# Reading a nanobody's interface with a bacterial cupin protein, one swap at a time

## The target and its site

The target is a cupin domain-containing protein from the bacterium Nannocystis; cupins are known for a compact barrel built of β-strands.

Target sequence: MSRTGSAILFLIAMTAGCDRAPTTKSEPTPAEVAKPEPPKSPPLPAAVTSLAQAEHRQKGGGAAQIWALARGQNAFLGKLEMAPGGKVPEHRDPTEEYIHILSGSGKFMIDGQSHEVGPGTTIYMPPGALVSFENGPEPLVAIQVFAGPEPAAKYDAWERVPASP

The binder is a nanobody, a single antibody domain that reaches its target mainly through three loops, CDR1, CDR2 and CDR3.

Starting binder sequence: QVKLQESGGGLVQPGESLTLSCAVSVRISSVYILGWYRQAPGKQREMVASISGEGYTNYLDSVKGRFTVSRDNTKNTVKLQMNSLKPEDTAIYYCNAYLYRRGGYRDYWGQGTQVTVSS

Co-folded model of the target and the binder:
Amino acid sequence: MSRTGSAILFLIAMTAGCDRAPTTKSEPTPAEVAKPEPPKSPPLPAAVTSLAQAEHRQKGGGAAQIWALARGQNAFLGKLEMAPGGKVPEHRDPTEEYIHILSGSGKFMIDGQSHEVGPGTTIYMPPGALVSFENGPEPLVAIQVFAGPEPAAKYDAWERVPASP
Amino acid sequence: QVKLQESGGGLVQPGESLTLSCAVSVRISSVYILGWYRQAPGKQREMVASISGEGYTNYLDSVKGRFTVSRDNTKNTVKLQMNSLKPEDTAIYYCNAYLYRRGGYRDYWGQGTQVTVSS
């Protein structure tokens, strides 16, 4: 489990500015031309990748595993696996998290409410939700999205899983 | 402040046993993953054993069957029982805790304890 480590990173919103100042050399105070907003970051290039190409990392020797399927400007998409009986202690992430369970089962606590989850279940966690998770007796396999992607930065410190020789 | 303090290292002969212990300053029931790592001179630090959740454990292949990681929530300690020690087990052994702090998950490390297995 889980995407509970996060760098808390606050996105700085683009500042729209419309400054009015006289700009003429000797004449009236004409309406100031609005300053252009800063350019948005350009889109990342399109990518099509297979699971075999995805960076694979683990924590605790396999207690939790992640395949980074896509890293977009606004979201992280990963395949998450958690060992049987794993527990994710209470935490809060600064951005939205979506989990869709492919196999396995467990129990989420979200803002004090218990939710039994299993294959085909989708879980949405809003920013700042107080979340914990208890995995069941089987490995959990899920698709995970962070929108924005800041909490996924934790995976950069996880151990690389070497490709099979 | 999260503090980890190892004890139990020393010099032993091949085939002997040691028990490492780690005192943890926060409730270990609130730690996501507890573990033992080792680093031999000139090598990268490697995970030796981990324990998480309801006692799910993982081991480095070369120590499986010889080492056992355990925790005692009452004493707030993590232990590594090392049996049938070999010279290649010589290293500094570090206790590790991976837990949520200050808005993110962080690794915390002890100062390490030397284990030397004579050849």

Residues are numbered sequentially along each chain. The site combined a stretch around the target's Lys59, Gly60 and Gly61, a loop running from Ala83 to Pro89, and a patch around His91 and Arg92, with Trp158 nearby. It offered positive charge, exposed backbone and modest greasy surfaces.

In the starting model, the binder's Tyr32 (CDR1) lay against the target's Lys87, Val88 and Pro89. In CDR2, Ser50 and Asn58 hydrogen-bonded to the backbone of Gly60, Glu54 paired with Lys87, and Tyr56 covered Ala63, Ala83 and Pro84. In CDR3, Tyr98 and Asp107 met Lys59, while Tyr100 sat on His91 and Arg92. All structures and binding effects described here were calculated; none was measured in a laboratory.

## A CDR3 glycine and a CDR1 tyrosine

The first round made the swap Gly103→Pro in the binder's CDR3, and it was predicted to be very harmful. Gly103 had no lasting contact with the target, so lost contacts cannot explain the result. Proline is much more rigid than glycine, which may have disturbed the loop. The model found no reliable pose, and the starting design stayed the incumbent.

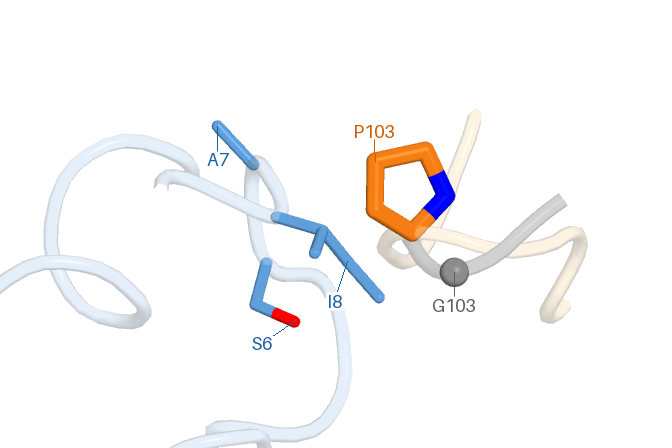
Gly103→Pro laid onto the earlier design's pose, with the old side chain in gray, the new one in orange and the target's Ser6, Ala7 and Ile8 in blue. Only one of the repeated predictions is pictured each time, with dashes for its possible hydrogen bonds; the description keeps to bonds found in a majority of the models.

Next came Tyr32→Asp in CDR1, strongly disfavored by the calculation. Tyr32 had covered the target's Lys87, Val88 and Pro89. Aspartate could in principle attract Lys87, but it is small and charged, and probably could not replace the ring's contact with Val88 and Pro89. No dependable pose emerged, so the incumbent was unchanged.

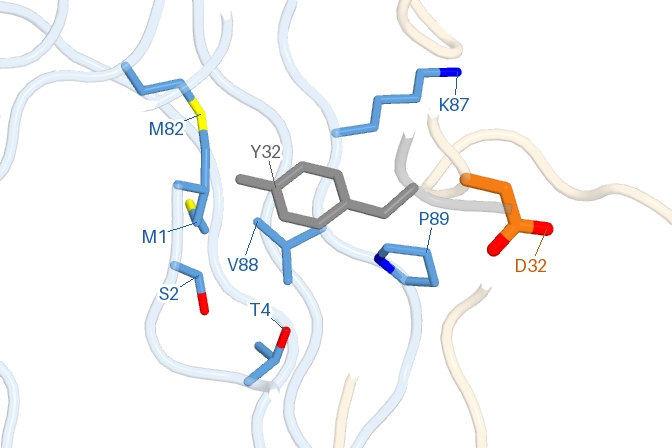
Tyr32→Asp laid onto the earlier design's pose, near the target's Met82, Lys87, Val88 and Pro89.

## The far end of CDR3

Asp107→Gly removed a side chain late in CDR3, and computed binding went down sharply. Asp107 had formed a salt bridge with the target's Lys59. Glycine has no side chain to carry a charge, which likely left that lysine without its partner. The prediction gave no trustworthy placement, and the swap was dropped.

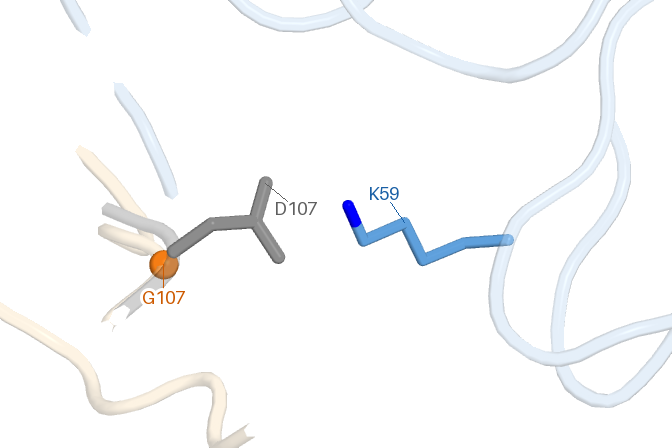
Asp107→Gly laid onto the earlier design's pose, facing the target's Lys59.

Tyr105→Asn, two positions earlier in the loop, was also predicted to be severely harmful. Tyr105 had made only light contact with the target's Val88, Pro89 and His91, so its visible contacts account for little of so large a drop. The loss of a broad aromatic ring may have mattered. The model could not place this variant with confidence, and the incumbent stood.

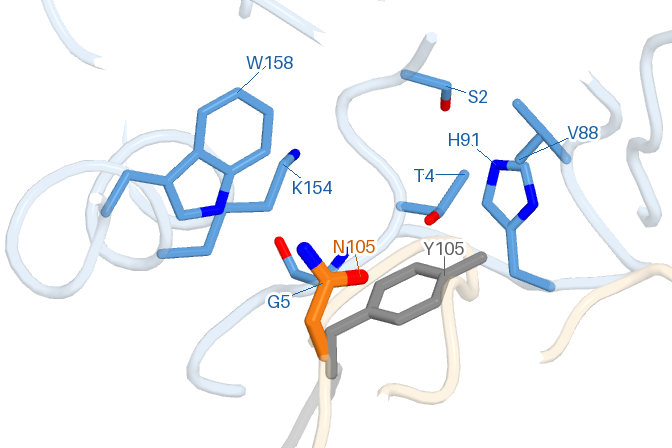
Tyr105→Asn laid onto the earlier design's pose, among the target's Val88, His91, Lys154 and Trp158.

Asp107→Trp put a large aromatic at the salt-bridge position, and the calculation disfavored it heavily. Tryptophan has plenty of surface but no negative charge to offer the target's Lys59, and its bulk may also have been hard to fit. With no convincing pose to go on, the starting design was kept.

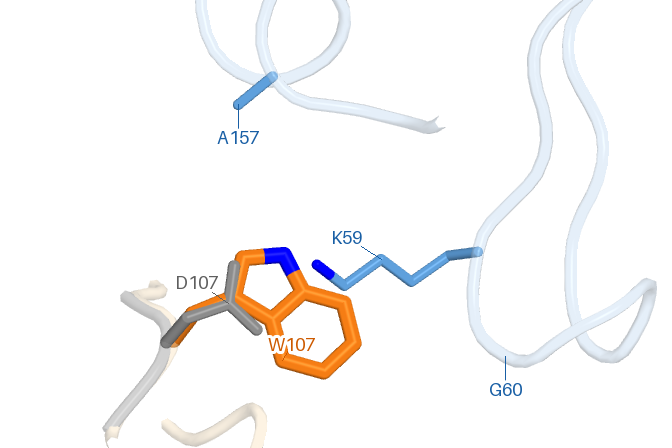
Asp107→Trp laid onto the earlier design's pose, beside the target's Lys59, Gly60 and Ala157.

Asp107→Asn was a much subtler change, yet the predicted harm was again large. Asparagine is close to aspartate in size and remains polar, but it is neutral. That suggests the charge facing the target's Lys59 mattered, not just the shape. This variant had no confident pose either, and was not carried forward.

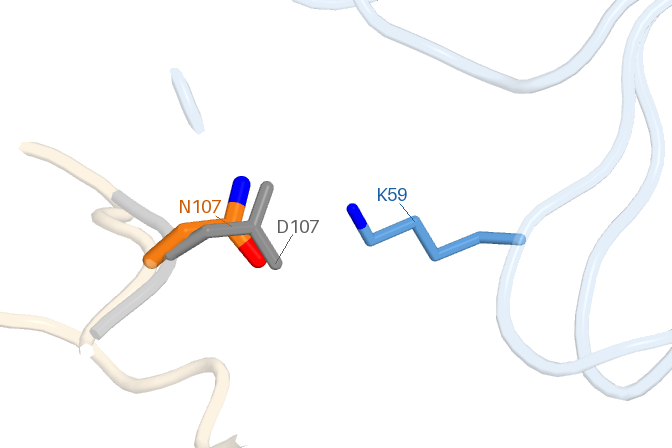
Asp107→Asn laid onto the earlier design's pose, next to the target's Lys59.

## CDR1 position 32 and the CDR2 acid

Tyr32→Phe took only the hydroxyl group off the CDR1 ring, and it was predicted to be helpful. Phe32 kept the contacts with the target's Lys87, Val88 and Pro89 and added Met82. A less polar ring plausibly suits the greasy side chains there. This design became the new incumbent.

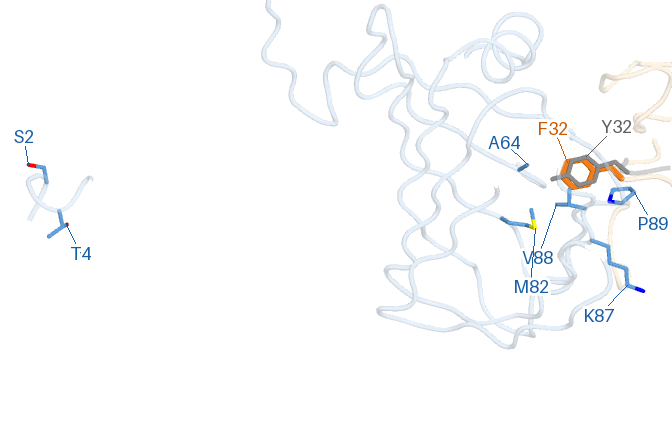
Tyr32→Phe in CDR1, with the target's Met82, Lys87, Val88 and Pro89.

Glu54→Gln, in CDR2, was disfavored by the calculation, though not as heavily as the swaps at Asp107. Glu54 had a salt bridge with the target's Lys87 and a backbone-to-backbone hydrogen bond with Gly85. Gln54's side chain instead hydrogen-bonded to the backbone of Gly85 and Gly86, but being neutral it could not keep the salt bridge. The binder's Met47 also lost its contacts with Gly60 and Gly61. The Phe32 design remained the incumbent.

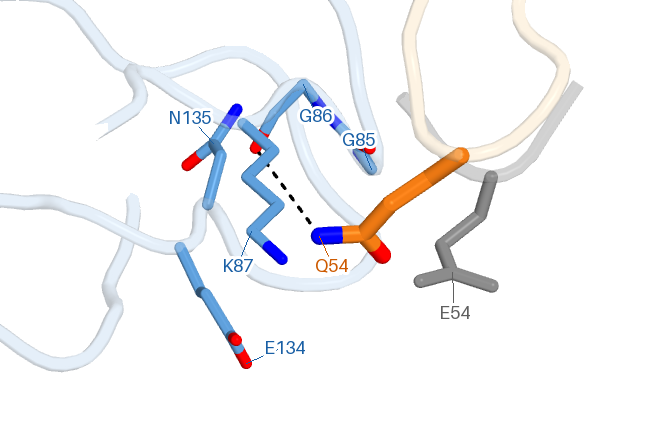
Glu54→Gln in CDR2, with the target's Gly85, Gly86 and Lys87.

## The CDR3 tyrosine beside Lys59

Tyr98→Glu was predicted to be very harmful. Tyr98 had rested on the target's Lys59 and hydrogen-bonded to Trp158. Glutamate might attract the lysine, but it lacks an aromatic ring, and charge alone was apparently no substitute. The calculation produced no firm pose, and the incumbent held.

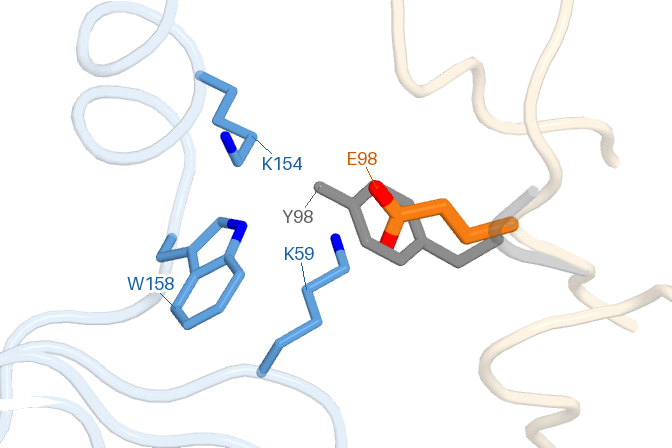
Tyr98→Glu laid onto the earlier design's pose, near the target's Lys59, Lys154 and Trp158.

## Along the CDR2 loop

Tyr56→Leu lowered computed binding by a plain margin. Tyr56 had covered the target's Ala63, Ala83 and Pro84, whereas Leu56 touched only Gly85. Two hydrogen bonds appeared elsewhere, from the binder's Tyr37 to the target's Glu159 and from Tyr105 to the backbone of Pro89, while Glu54 lost its backbone bond with Gly85. The smaller side chain probably gave up too much surface for those gains to repay. The swap was not kept.

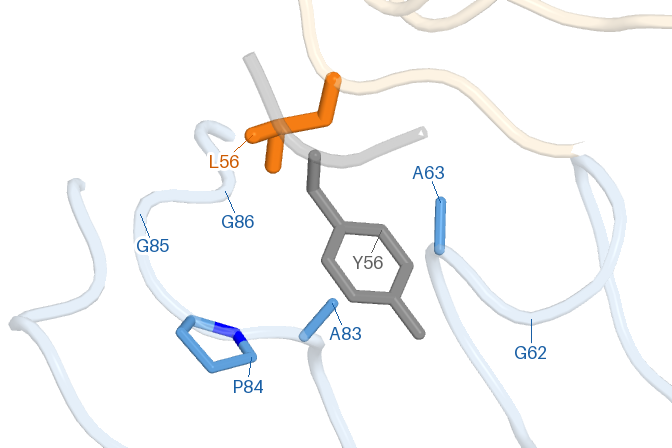
Tyr56→Leu in CDR2, with the target's Ala63, Ala83, Pro84 and Gly85.

Glu54→Val returned to the CDR2 acid, with a large predicted loss. Valine is uncharged and greasy, so it could not pair with the target's Lys87 as Glu54 had, which fits the drop. The modelled complex was too uncertain to show what replaced the old contacts, and the incumbent survived.

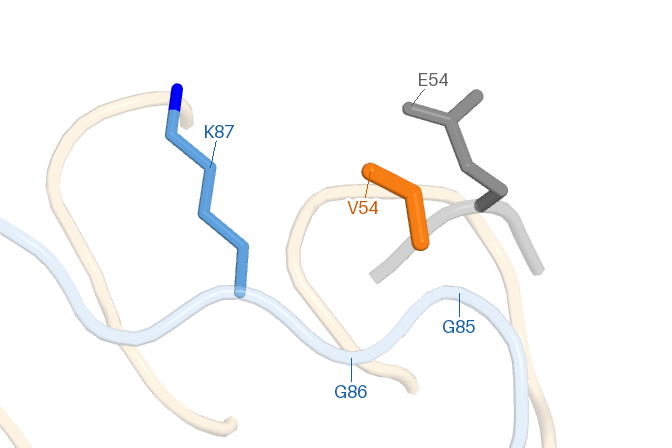
Glu54→Val in CDR2, near the target's Gly85, Gly86 and Lys87.

Ser52→Met, also in CDR2, was favored by the calculation. Ser52 had only grazed the target's Ala63, while Met52 lay against Ala63, Ala83 and Gly86. A longer, greasier side chain likely suits these small residues. There were costs: the binder's Ile33 lost its contact with Ala63, and Glu54 its backbone bond with Gly85. The Phe32/Met52 design became the incumbent.

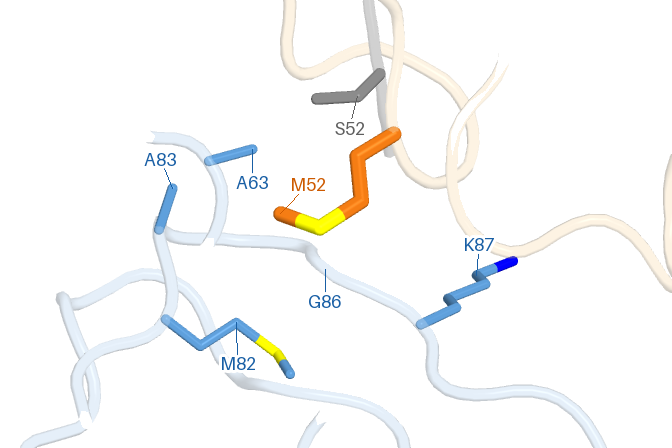
Ser52→Met in CDR2, with the target's Ala63, Ala83 and Gly86.

Gly53→Lys/Glu54→Asp changed two neighbors at once, and computed binding fell steeply. Gly53 had brushed the target's Gly85 and Lys87, and Glu54 had paired with Lys87. Aspartate keeps the negative charge but is shorter, while the new lysine adds positive charge near another lysine. Either could have hurt, and this round cannot separate them. It gave no confident pose, and both swaps were discarded.

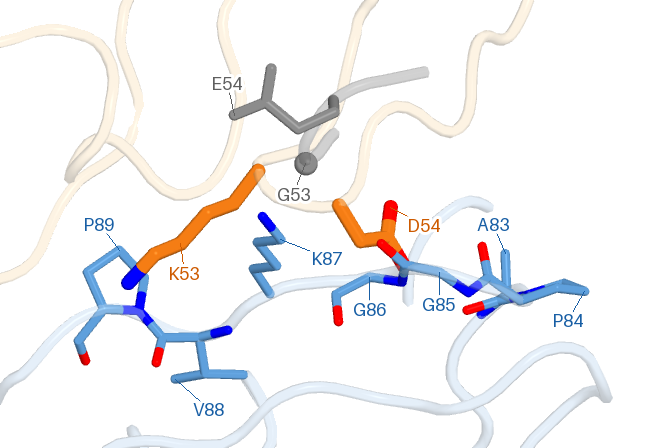
Gly53→Lys/Glu54→Asp laid onto the earlier design's pose, near the target's Gly85, Gly86 and Lys87.

## The CDR3 tyrosines

Tyr98→Val was strongly disfavored by the calculation. Val98 still touched the target's Lys59 but lost both the packing and the hydrogen bond with Trp158. Without a ring or a hydroxyl, valine probably could not serve both partners. Elsewhere, the binder's Phe32 exchanged Met82 for Ala64, and Tyr100 lost Arg92. The incumbent was retained.

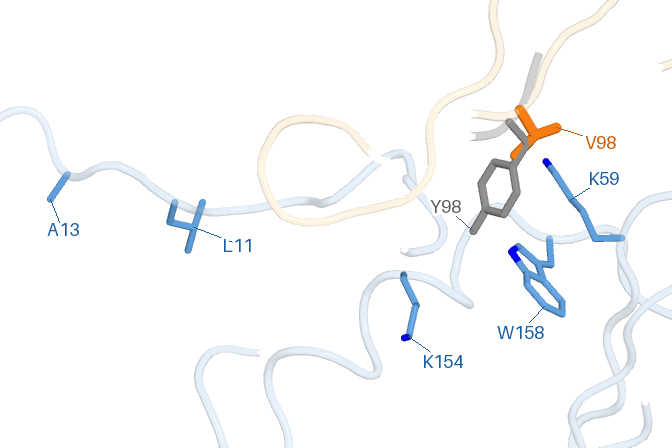
Tyr98→Val in CDR3, with the target's Lys59, Lys154 and Trp158.

Tyr100→Arg was predicted to be very harmful, despite what looked like a gain. Arg100 kept its contact with the target's His91 and its hydrogen bond to the backbone of Arg92, and formed a new salt bridge with Asp93. It no longer packed against Arg92's side chain, however, and two positive charges so close together may repel. The contacts alone do not fully explain so large a drop. Tyr100 stayed.

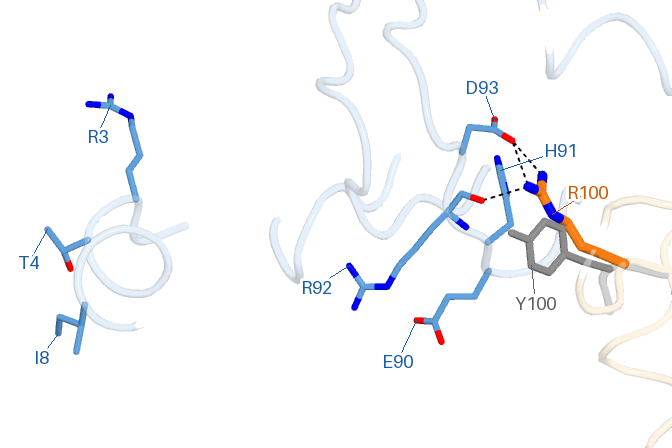
Tyr100→Arg in CDR3, with the target's His91, Arg92 and Asp93.

## The outer positions of CDR2

Tyr56→Val/Asn58→Thr was predicted to be helpful as a pair. Val56 touched the target's Gly85 in place of Ala63, Ala83 and Pro84, and the binder's Met52 lost Ala83. Thr58 kept Asn58's hydrogen bond to the backbone of Gly60 and its contact with Gly61. On paper the pair lost contacts, so they do not explain the gain, and neither swap can claim it alone. With both carried forward, the incumbent now held Phe32, Met52, Val56 and Thr58.

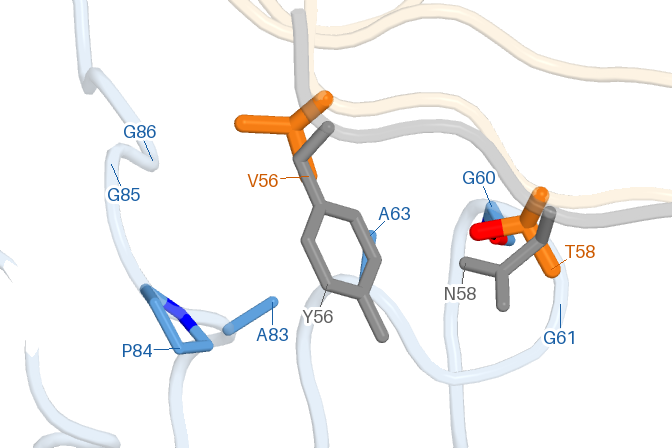
Tyr56→Val/Asn58→Thr in CDR2, with the target's Gly60, Gly61, Ala83 and Gly85.

## Position 32 again, with partners

Phe32→Arg/Thr58→Lys sent computed binding down sharply. Phe32 had covered the target's Met82, Lys87, Val88 and Pro89, and Thr58 had held Gly60. Two added positive charges probably sit badly on a surface containing Lys59 and Lys87, but the two effects cannot be told apart. No reliable pose was found, and the incumbent was unchanged.

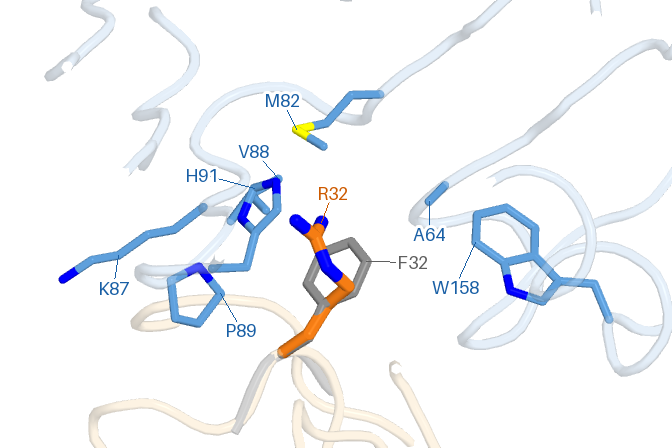
The Phe32→Arg part of the paired swap, laid onto the earlier design's pose near the target's Met82, Lys87, Val88 and Pro89.

Phe32→Ile/Leu99→Ile was also strongly disfavored by the calculation. Ile32 kept only Pro89 of the four target residues Phe32 had touched, although the binder's Met52 gained Met82. Residue 99 had no lasting contact before or after. The loss of the flat ring is a likely contributor, but Leu99's share is unknown. Neither swap was kept.

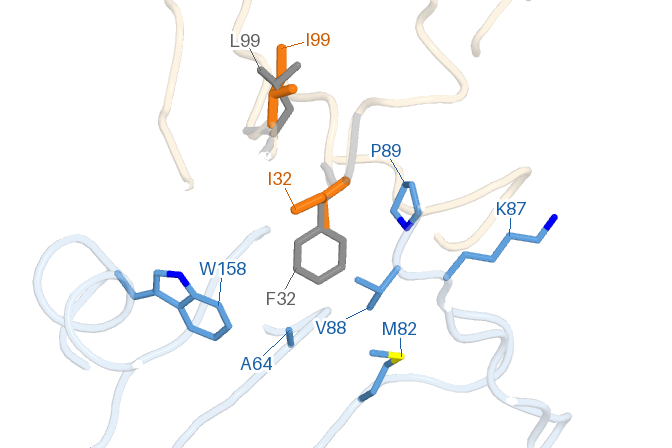
Phe32→Ile/Leu99→Ile, with the target's Met82, Lys87, Val88 and Pro89.

## The design that came through

The overall best design was therefore the starting nanobody with Tyr32→Phe, Ser52→Met, Tyr56→Val and Asn58→Thr. It was predicted to bind far better than the start, with a confidently modelled interface.

Final binder sequence: QVKLQESGGGLVQPGESLTLSCAVSVRISSVFILGWYRQAPGKQREMVASIMGEGVTTYLDSVKGRFTVSRDNTKNTVKLQMNSLKPEDTAIYYCNAYLYRRGGYRDYWGQGTQVTVSS

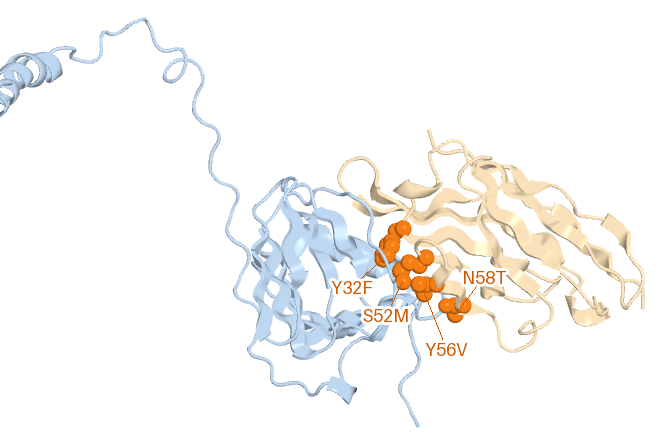
The whole final complex, with the target in pale blue, the binder in pale orange and the changed side chains as orange spheres.

## What this target wants from a binder

The predictions favor a negative charge facing the target's Lys59. Aspartate at 107 filled that role, and glycine, asparagine and tryptophan all failed to replace it. Beside it, position 98 favors tyrosine, which can reach both Lys59 and Trp158; neither glutamate nor valine sufficed. Tyrosine is also favored at 100, against His91 and Arg92, where even an arginine with a new salt bridge did worse.

At position 32, the predictions favor a greasy aromatic over Met82, Lys87, Val88 and Pro89. Phenylalanine did better than tyrosine, and aspartate did much worse; arginine and isoleucine also fell short, though each was tested alongside a second swap. In CDR2, methionine at 52 suits the small surface of Ala63 and Gly86, and a small polar residue at 58 can hold the backbone of Gly60. Valine at 56 was favored only together with Thr58 and after Met52 was in place, so the earlier failure of leucine there does not settle what that position needs.

Glutamate is the safest choice at 54, since every replacement tried was disfavored, although aspartate was tested only beside Lys53 and the final model shows no steady contact from Glu54. The predictions also advise against proline at 103 and asparagine at 105, even though neither original residue had strong contacts in the starting model. Above all, they caution against giving up the charge at 107 or the aromatic rings at 32, 98 and 100.